Q: How does a nanobody grip a surface that mixes oily side chains, hydroxyl groups and exposed backbone? The target is a Rho guanine nucleotide exchange factor from Thalictrum thalictroides, possibly just one domain of it.

The target sequence is: MASFNVSIQESSDPAGKKPQKDSSKNAPLDGNVVFLVFCREDPVSEEELRDYLSSTYGDVVEEIVMEEIDILRQEQPLYARVTFRSQATVDAIMDGNERIQFVINGKHVWARIYIPRE

The starting nanobody is: QVQLQESGGGLVQAGSSLRLACAATGSNVRLHAMGWYRQAPGKQRGMVAIIIGDTLIYYADSVKGRFTISRDNAKNTVYLQMNSLKPEDTATYYCHALVRSLIGGIVVHKLYWGQGTQVTVSS

A: It has to match the shape and chemistry of a site spread across helices, strands and loops. Every structure and binding outcome discussed here comes from computation, not experiment.

Q: Take Y58L, in the binder's CDR2. Y58 rests against target V60 and hydrogen-bonds to target T89. Which better describes the variant: a stronger binder than the parent sequence, meaning the best design so far, or a weaker one?

A: Neither; it is predicted to bind equivalently, so Y58 stays. Leucine loses the hydrogen bond and only grazes target Y57 and V60, while the binder's framework Y37 gains a hydrogen bond to the backbone of target G58. That may compensate, or the lost contacts may matter little.

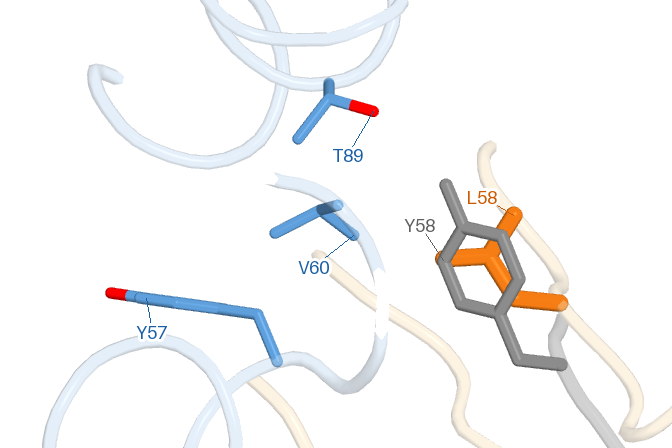
Y58L is shown with the old side chain in gray, the new one in orange, and target Y57, V60 and T89 in blue. Only one of the repeated predictions is pictured each time, with dashes for its possible hydrogen bonds; only those that persist from model to model count as bonds in the text.

Q: Binder R30, in CDR1, has no lasting contact with the target. Does R30K do anything to binding at all?

A: Not really; the prediction is neutral, and R30 stays. Lysine keeps the positive charge and likewise finds no regular partner.

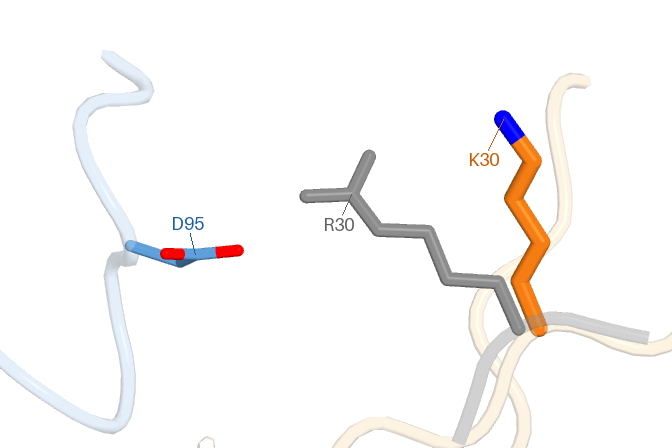
R30K is shown with target D95.

Q: L98I+L111I changes the binder's CDR3, where L98 lies against target T56 and Y57, and L111 just brushes T56. Is this variant stronger or weaker than the parent sequence?

A: Weaker, by prediction, and it is dropped. No reliable bound arrangement emerges, so there are no new contacts to read. Isoleucine branches closer to the backbone than leucine and may fit poorly, but neither mutation can be blamed alone.

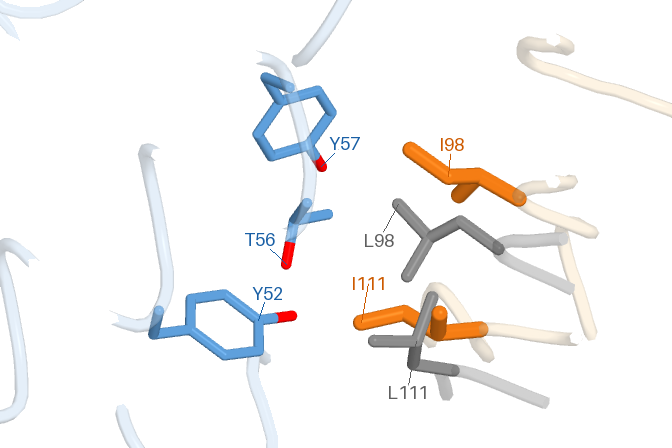
L98I+L111I is shown with target Y52, T56 and Y57.

Q: Binder I106, in CDR3, leans on target W110. Suppose I say that I106V would impair recognition of the target. True?

A: Not true; predicted recognition stays steady, and I106 is retained. Valine still reaches W110, which suggests that isoleucine's extra carbon adds little.

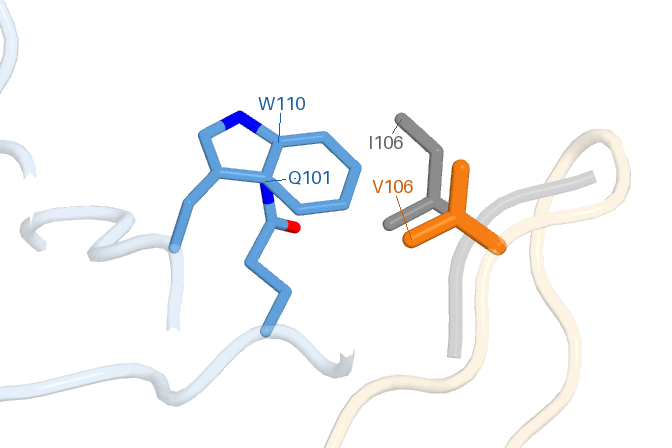
I106V is shown with target Q101 and W110, the old binder laid onto the new pose.

Q: L98F puts an aromatic ring where the binder's leucine meets target T56 and Y57. Which describes it better, a stronger binder than the parent sequence or a weaker one?

A: A weaker one, as computed, so it is set aside. The variant cannot be placed on the target with confidence. The ring may be too bulky for that space.

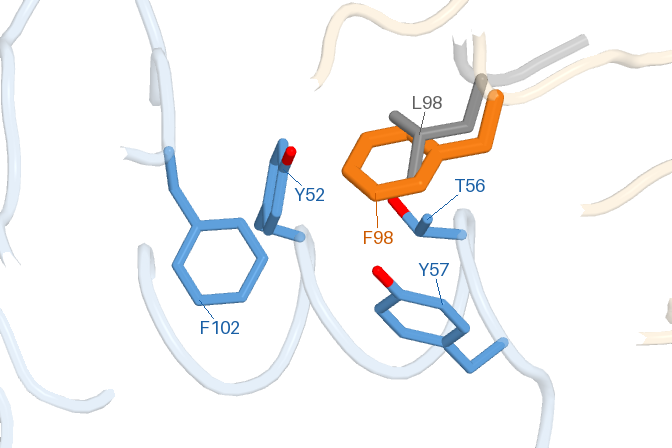
L98F is shown with target Y52, T56, Y57 and F102.

Q: Binder V108, in CDR3, only skims target Q101 and V103. Does V108P do anything to binding?

A: Yes, it is predicted to weaken it, and V108 stays. The bound geometry is uncertain, but the neighbours offer a clue: in the parent sequence, binder V107 and H109 both form backbone hydrogen bonds with target Q101, as paired strands do. Proline restricts the backbone and lacks an amide hydrogen, so it probably distorts this stretch.

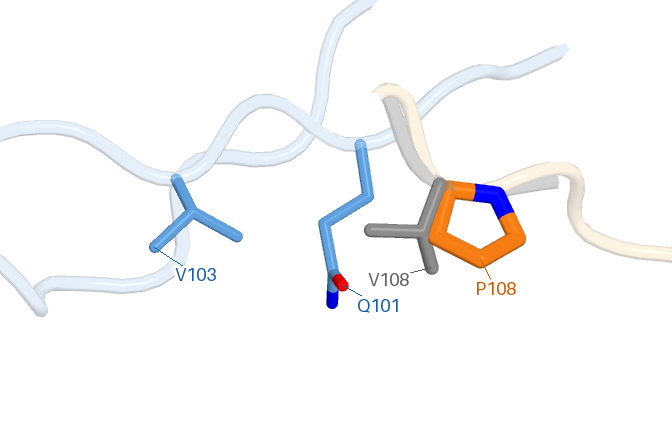
V108P is shown with target Q101 and V103.

Q: Besides that backbone bond to Q101, binder V107 rests on target I100. Is V107R a stronger or weaker binder than the parent sequence?

A: Weaker in the prediction, and it is not kept. There is no dependable structure to inspect, but a long, charged side chain plausibly makes a poor partner for the oily I100.

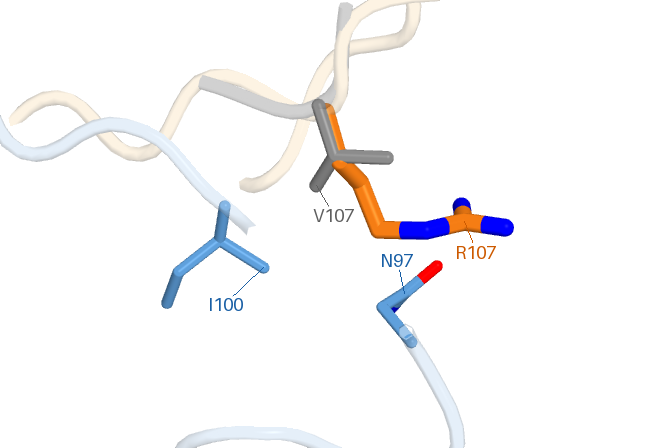
V107R is laid onto the earlier design's pose, with target N97 and I100.

Q: In I52N+I106L, the binder's CDR2 residue I52 starts out against target Y57 and A92, and I106 against target W110. The pair would impair recognition: true?

A: True, recognition is expected to suffer, and both isoleucines stay. The complex is too uncertain to yield contacts. Asparagine may give up useful nonpolar packing, or leucine may have the wrong shape for W110; this variant cannot separate the two.

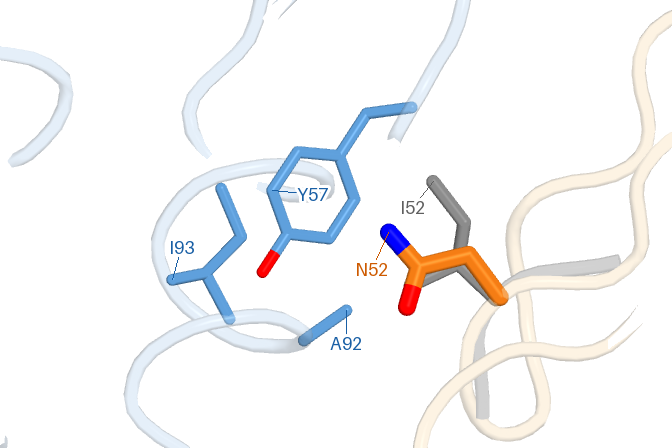
I52N is shown with target Y57, A92 and I93, the variant laid onto the earlier design's pose.

Q: L98N swaps the binder's leucine on target T56 and Y57 for a polar amide. Is that better described as a stronger binder than the parent sequence, or a weaker one?

A: A far stronger one, by prediction, and it becomes the parent sequence. N98 hydrogen-bonds to target Y52 and Y57 while still touching T56. Packing also appears between binder A33 and target Y57, binder K110 and target V103, and binder L111 and target T56. The likely lesson is that these tyrosine hydroxyls favor a compact polar partner, which leucine, isoleucine and phenylalanine cannot supply.

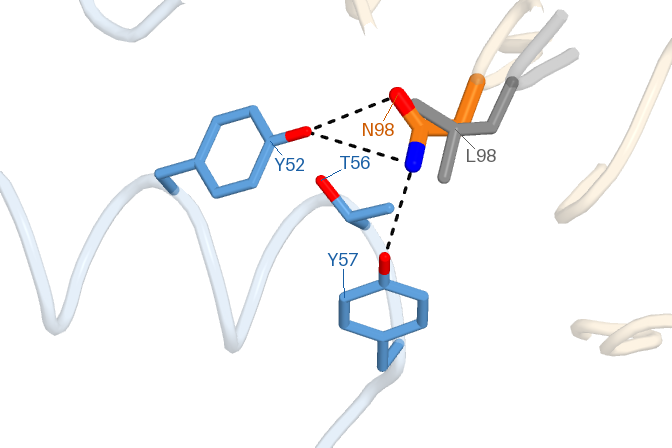
L98N is shown with target Y52, T56 and Y57.

Q: Binder V107 still sits on target I100 and pairs with the backbone of target Q101. Does V107I affect binding at all?

A: Not really; it is computed to be neutral, so V107 stays. Isoleucine preserves both interactions and also reaches target N97, with no evident benefit. Either branched, nonpolar residue seems to serve.

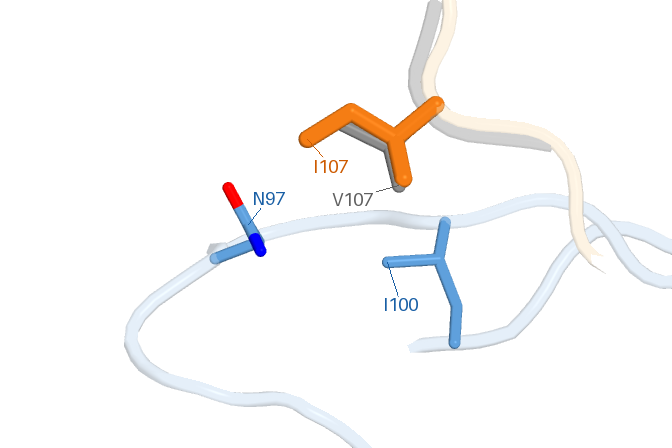
V107I is shown with target N97 and I100.

Q: I50Y+I106L alters binder I50, a CDR2 residue touching target Y57, and I106, which lies by target W110. Is it stronger or weaker than the parent sequence?

A: Much weaker, according to the prediction, and it is discarded. No trustworthy binding mode is found. Tyrosine could crowd target Y57, but I106L has now appeared in two weakened pairs without being tested alone, so it too remains a suspect.

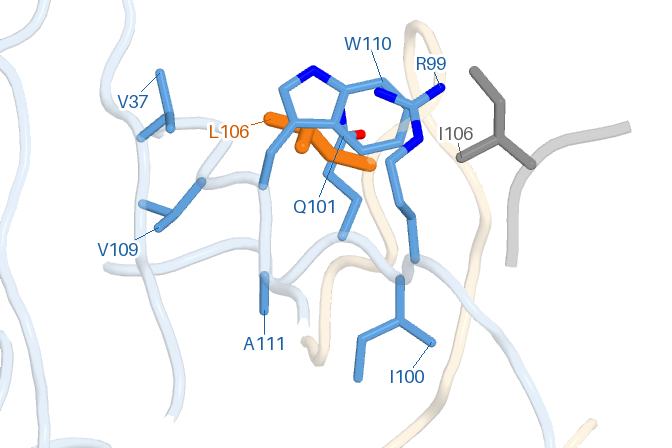
I106L is shown with target residues including I100, Q101 and W110, the variant laid onto the earlier design's pose.

Q: Consider H32N+H109L. Binder H32, in CDR1, hydrogen-bonds to the backbone of target A92 and touches I93. Binder H109 lies on target I100 and F102, with backbone bonds to Q101 and V103. Is it true that the pair would impair recognition?

A: Not true; predicted recognition improves, and both mutations join the parent sequence. N32 hydrogen-bonds to target Y57 and the backbones of A92 and I93. L109 keeps the histidine's contacts, and binder R30 gains a salt bridge with target D95. The added polar bonds may help, as may leucine's match to a nonpolar patch, but the credit belongs to the pair.

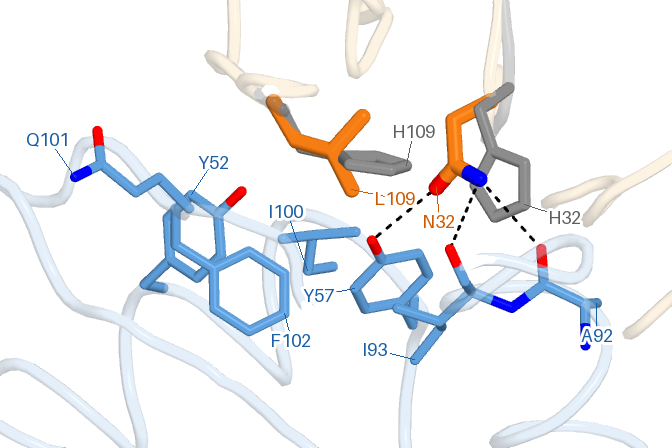
H32N+H109L is shown with target residues including Y57, A92, I93, I100 and F102, the old binder laid onto the new pose.

Q: Binder L111 now rests against target T56. Which better describes L111D, stronger or weaker than the parent sequence?

A: Stronger, as modelled, and it is carried forward. D111 touches target Y52 and hydrogen-bonds to it, so again a tyrosine hydroxyl seems to reward a polar partner. Binder N98 gains packing with target Y57, binder V108 with target Q101, and binder R100 bonds to the backbone of target A92. Meanwhile binder N32 loses its bonds to the target backbone at A92 and I93, and binder Y37 loses one at S54, so the gain may reflect a wider rearrangement.

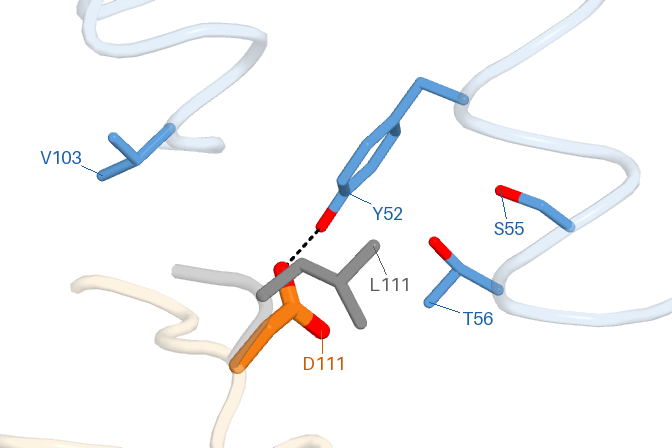
L111D is shown with target Y52, S55, T56 and V103.

Q: Binder N98 now contacts target T56 and Y57 and hydrogen-bonds to Y57. Does N98H do anything to binding?

A: Yes, it greatly weakens predicted binding, so N98 stays. Histidine hydrogen-bonds to target Y52 and Y57 and touches T56, Y57 and F102, so its own contacts do not explain the drop. The binder shifts, however, losing the bonds from its D111 to target Y52 and its R100 to target A92, and the contact of its I106 with target Q101. Binder N32 regains its bonds to the target backbone, and binder I52 meets A92 again. The larger ring probably pushes the interface into a poorer overall fit.

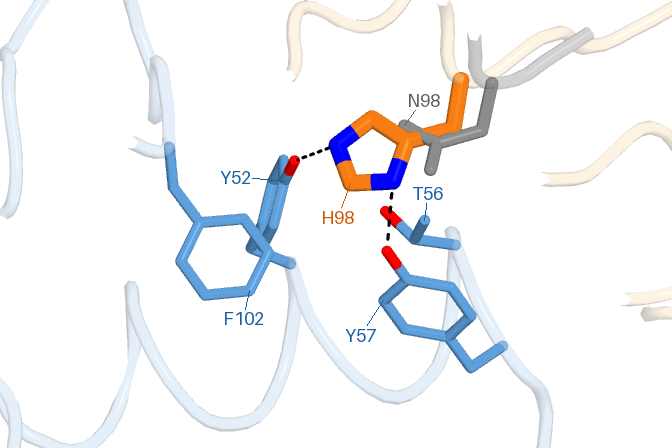
N98H is shown with target Y52, T56, Y57 and F102.

Q: For N32V+R100N, binder N32 now only grazes target Y57, A92 and I93. Binder R100, in CDR3, bonds to the A92 backbone and lies against target D95 in a salt bridge. Is the variant stronger or weaker than the parent sequence?

A: Neither; it is predicted to be about on par, and is not adopted. V32 settles against A92 and I93, N100 hydrogen-bonds to D95, and the binder moves, with its R30 also packing against D95. The new contacts may offset the lost salt bridge.

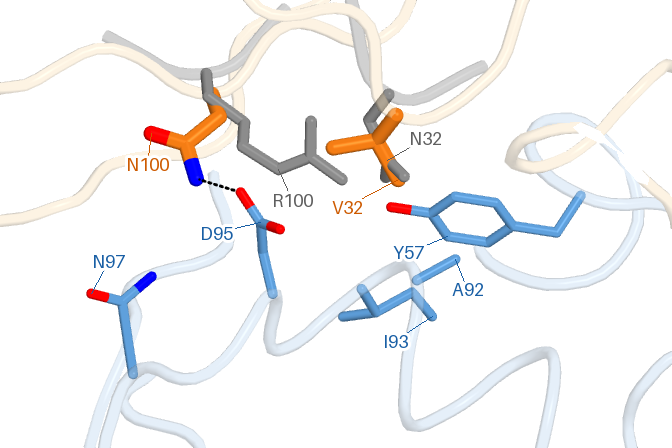
N32V+R100N is shown with target Y57, A92, I93, D95 and N97.

Q: Which design comes out best overall?

A: The one carrying H32N+L98N+H109L+L111D. It is predicted to bind far better than the starting nanobody, with a confidently modelled interface.

Its sequence is: QVQLQESGGGLVQAGSSLRLACAATGSNVRLNAMGWYRQAPGKQRGMVAIIIGDTLIYYADSVKGRFTISRDNAKNTVYLQMNSLKPEDTATYYCHANVRSLIGGIVVLKDYWGQGTQVTVSS

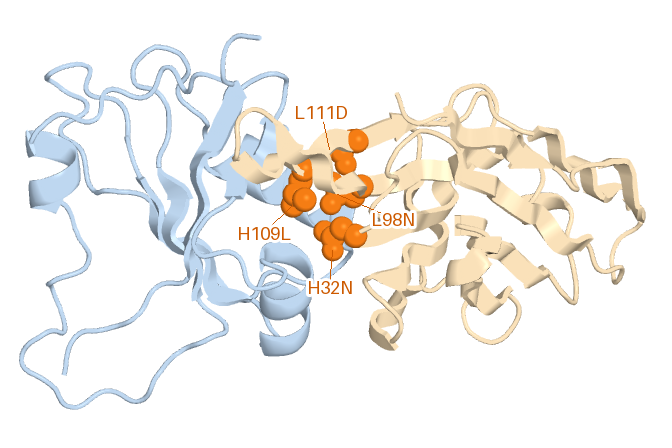
The whole final complex is shown with the target in pale blue, the binder in pale orange, and the side chains that differ from the start as orange spheres.

Q: What does this target want from a binder?

A: The predictions favor compact polar side chains facing target Y52 and Y57: asparagine at binder position 98 above all, and aspartate at 111. They also favor nonpolar binder residues at 106, 107 and 109, covering target W110, I100 and F102 while the backbone pairs with Q101. Valine and isoleucine both serve at 106 and 107.

Around that core, binder A33, I50 and I52 pack against target Y57, binder L56 covers target A88 and T89, and binder Y37 bonds to the backbone of target S55. Binder R30 and R100 form salt bridges with target D95. Binder position 58 tolerates leucine, and 32 and 100 tolerate a joint change.

The predictions disfavor rings at binder position 98, even a polar one, along with proline at 108 and arginine at 107. I50Y, I52N and I106L deserve caution, though they are seen only in pairs.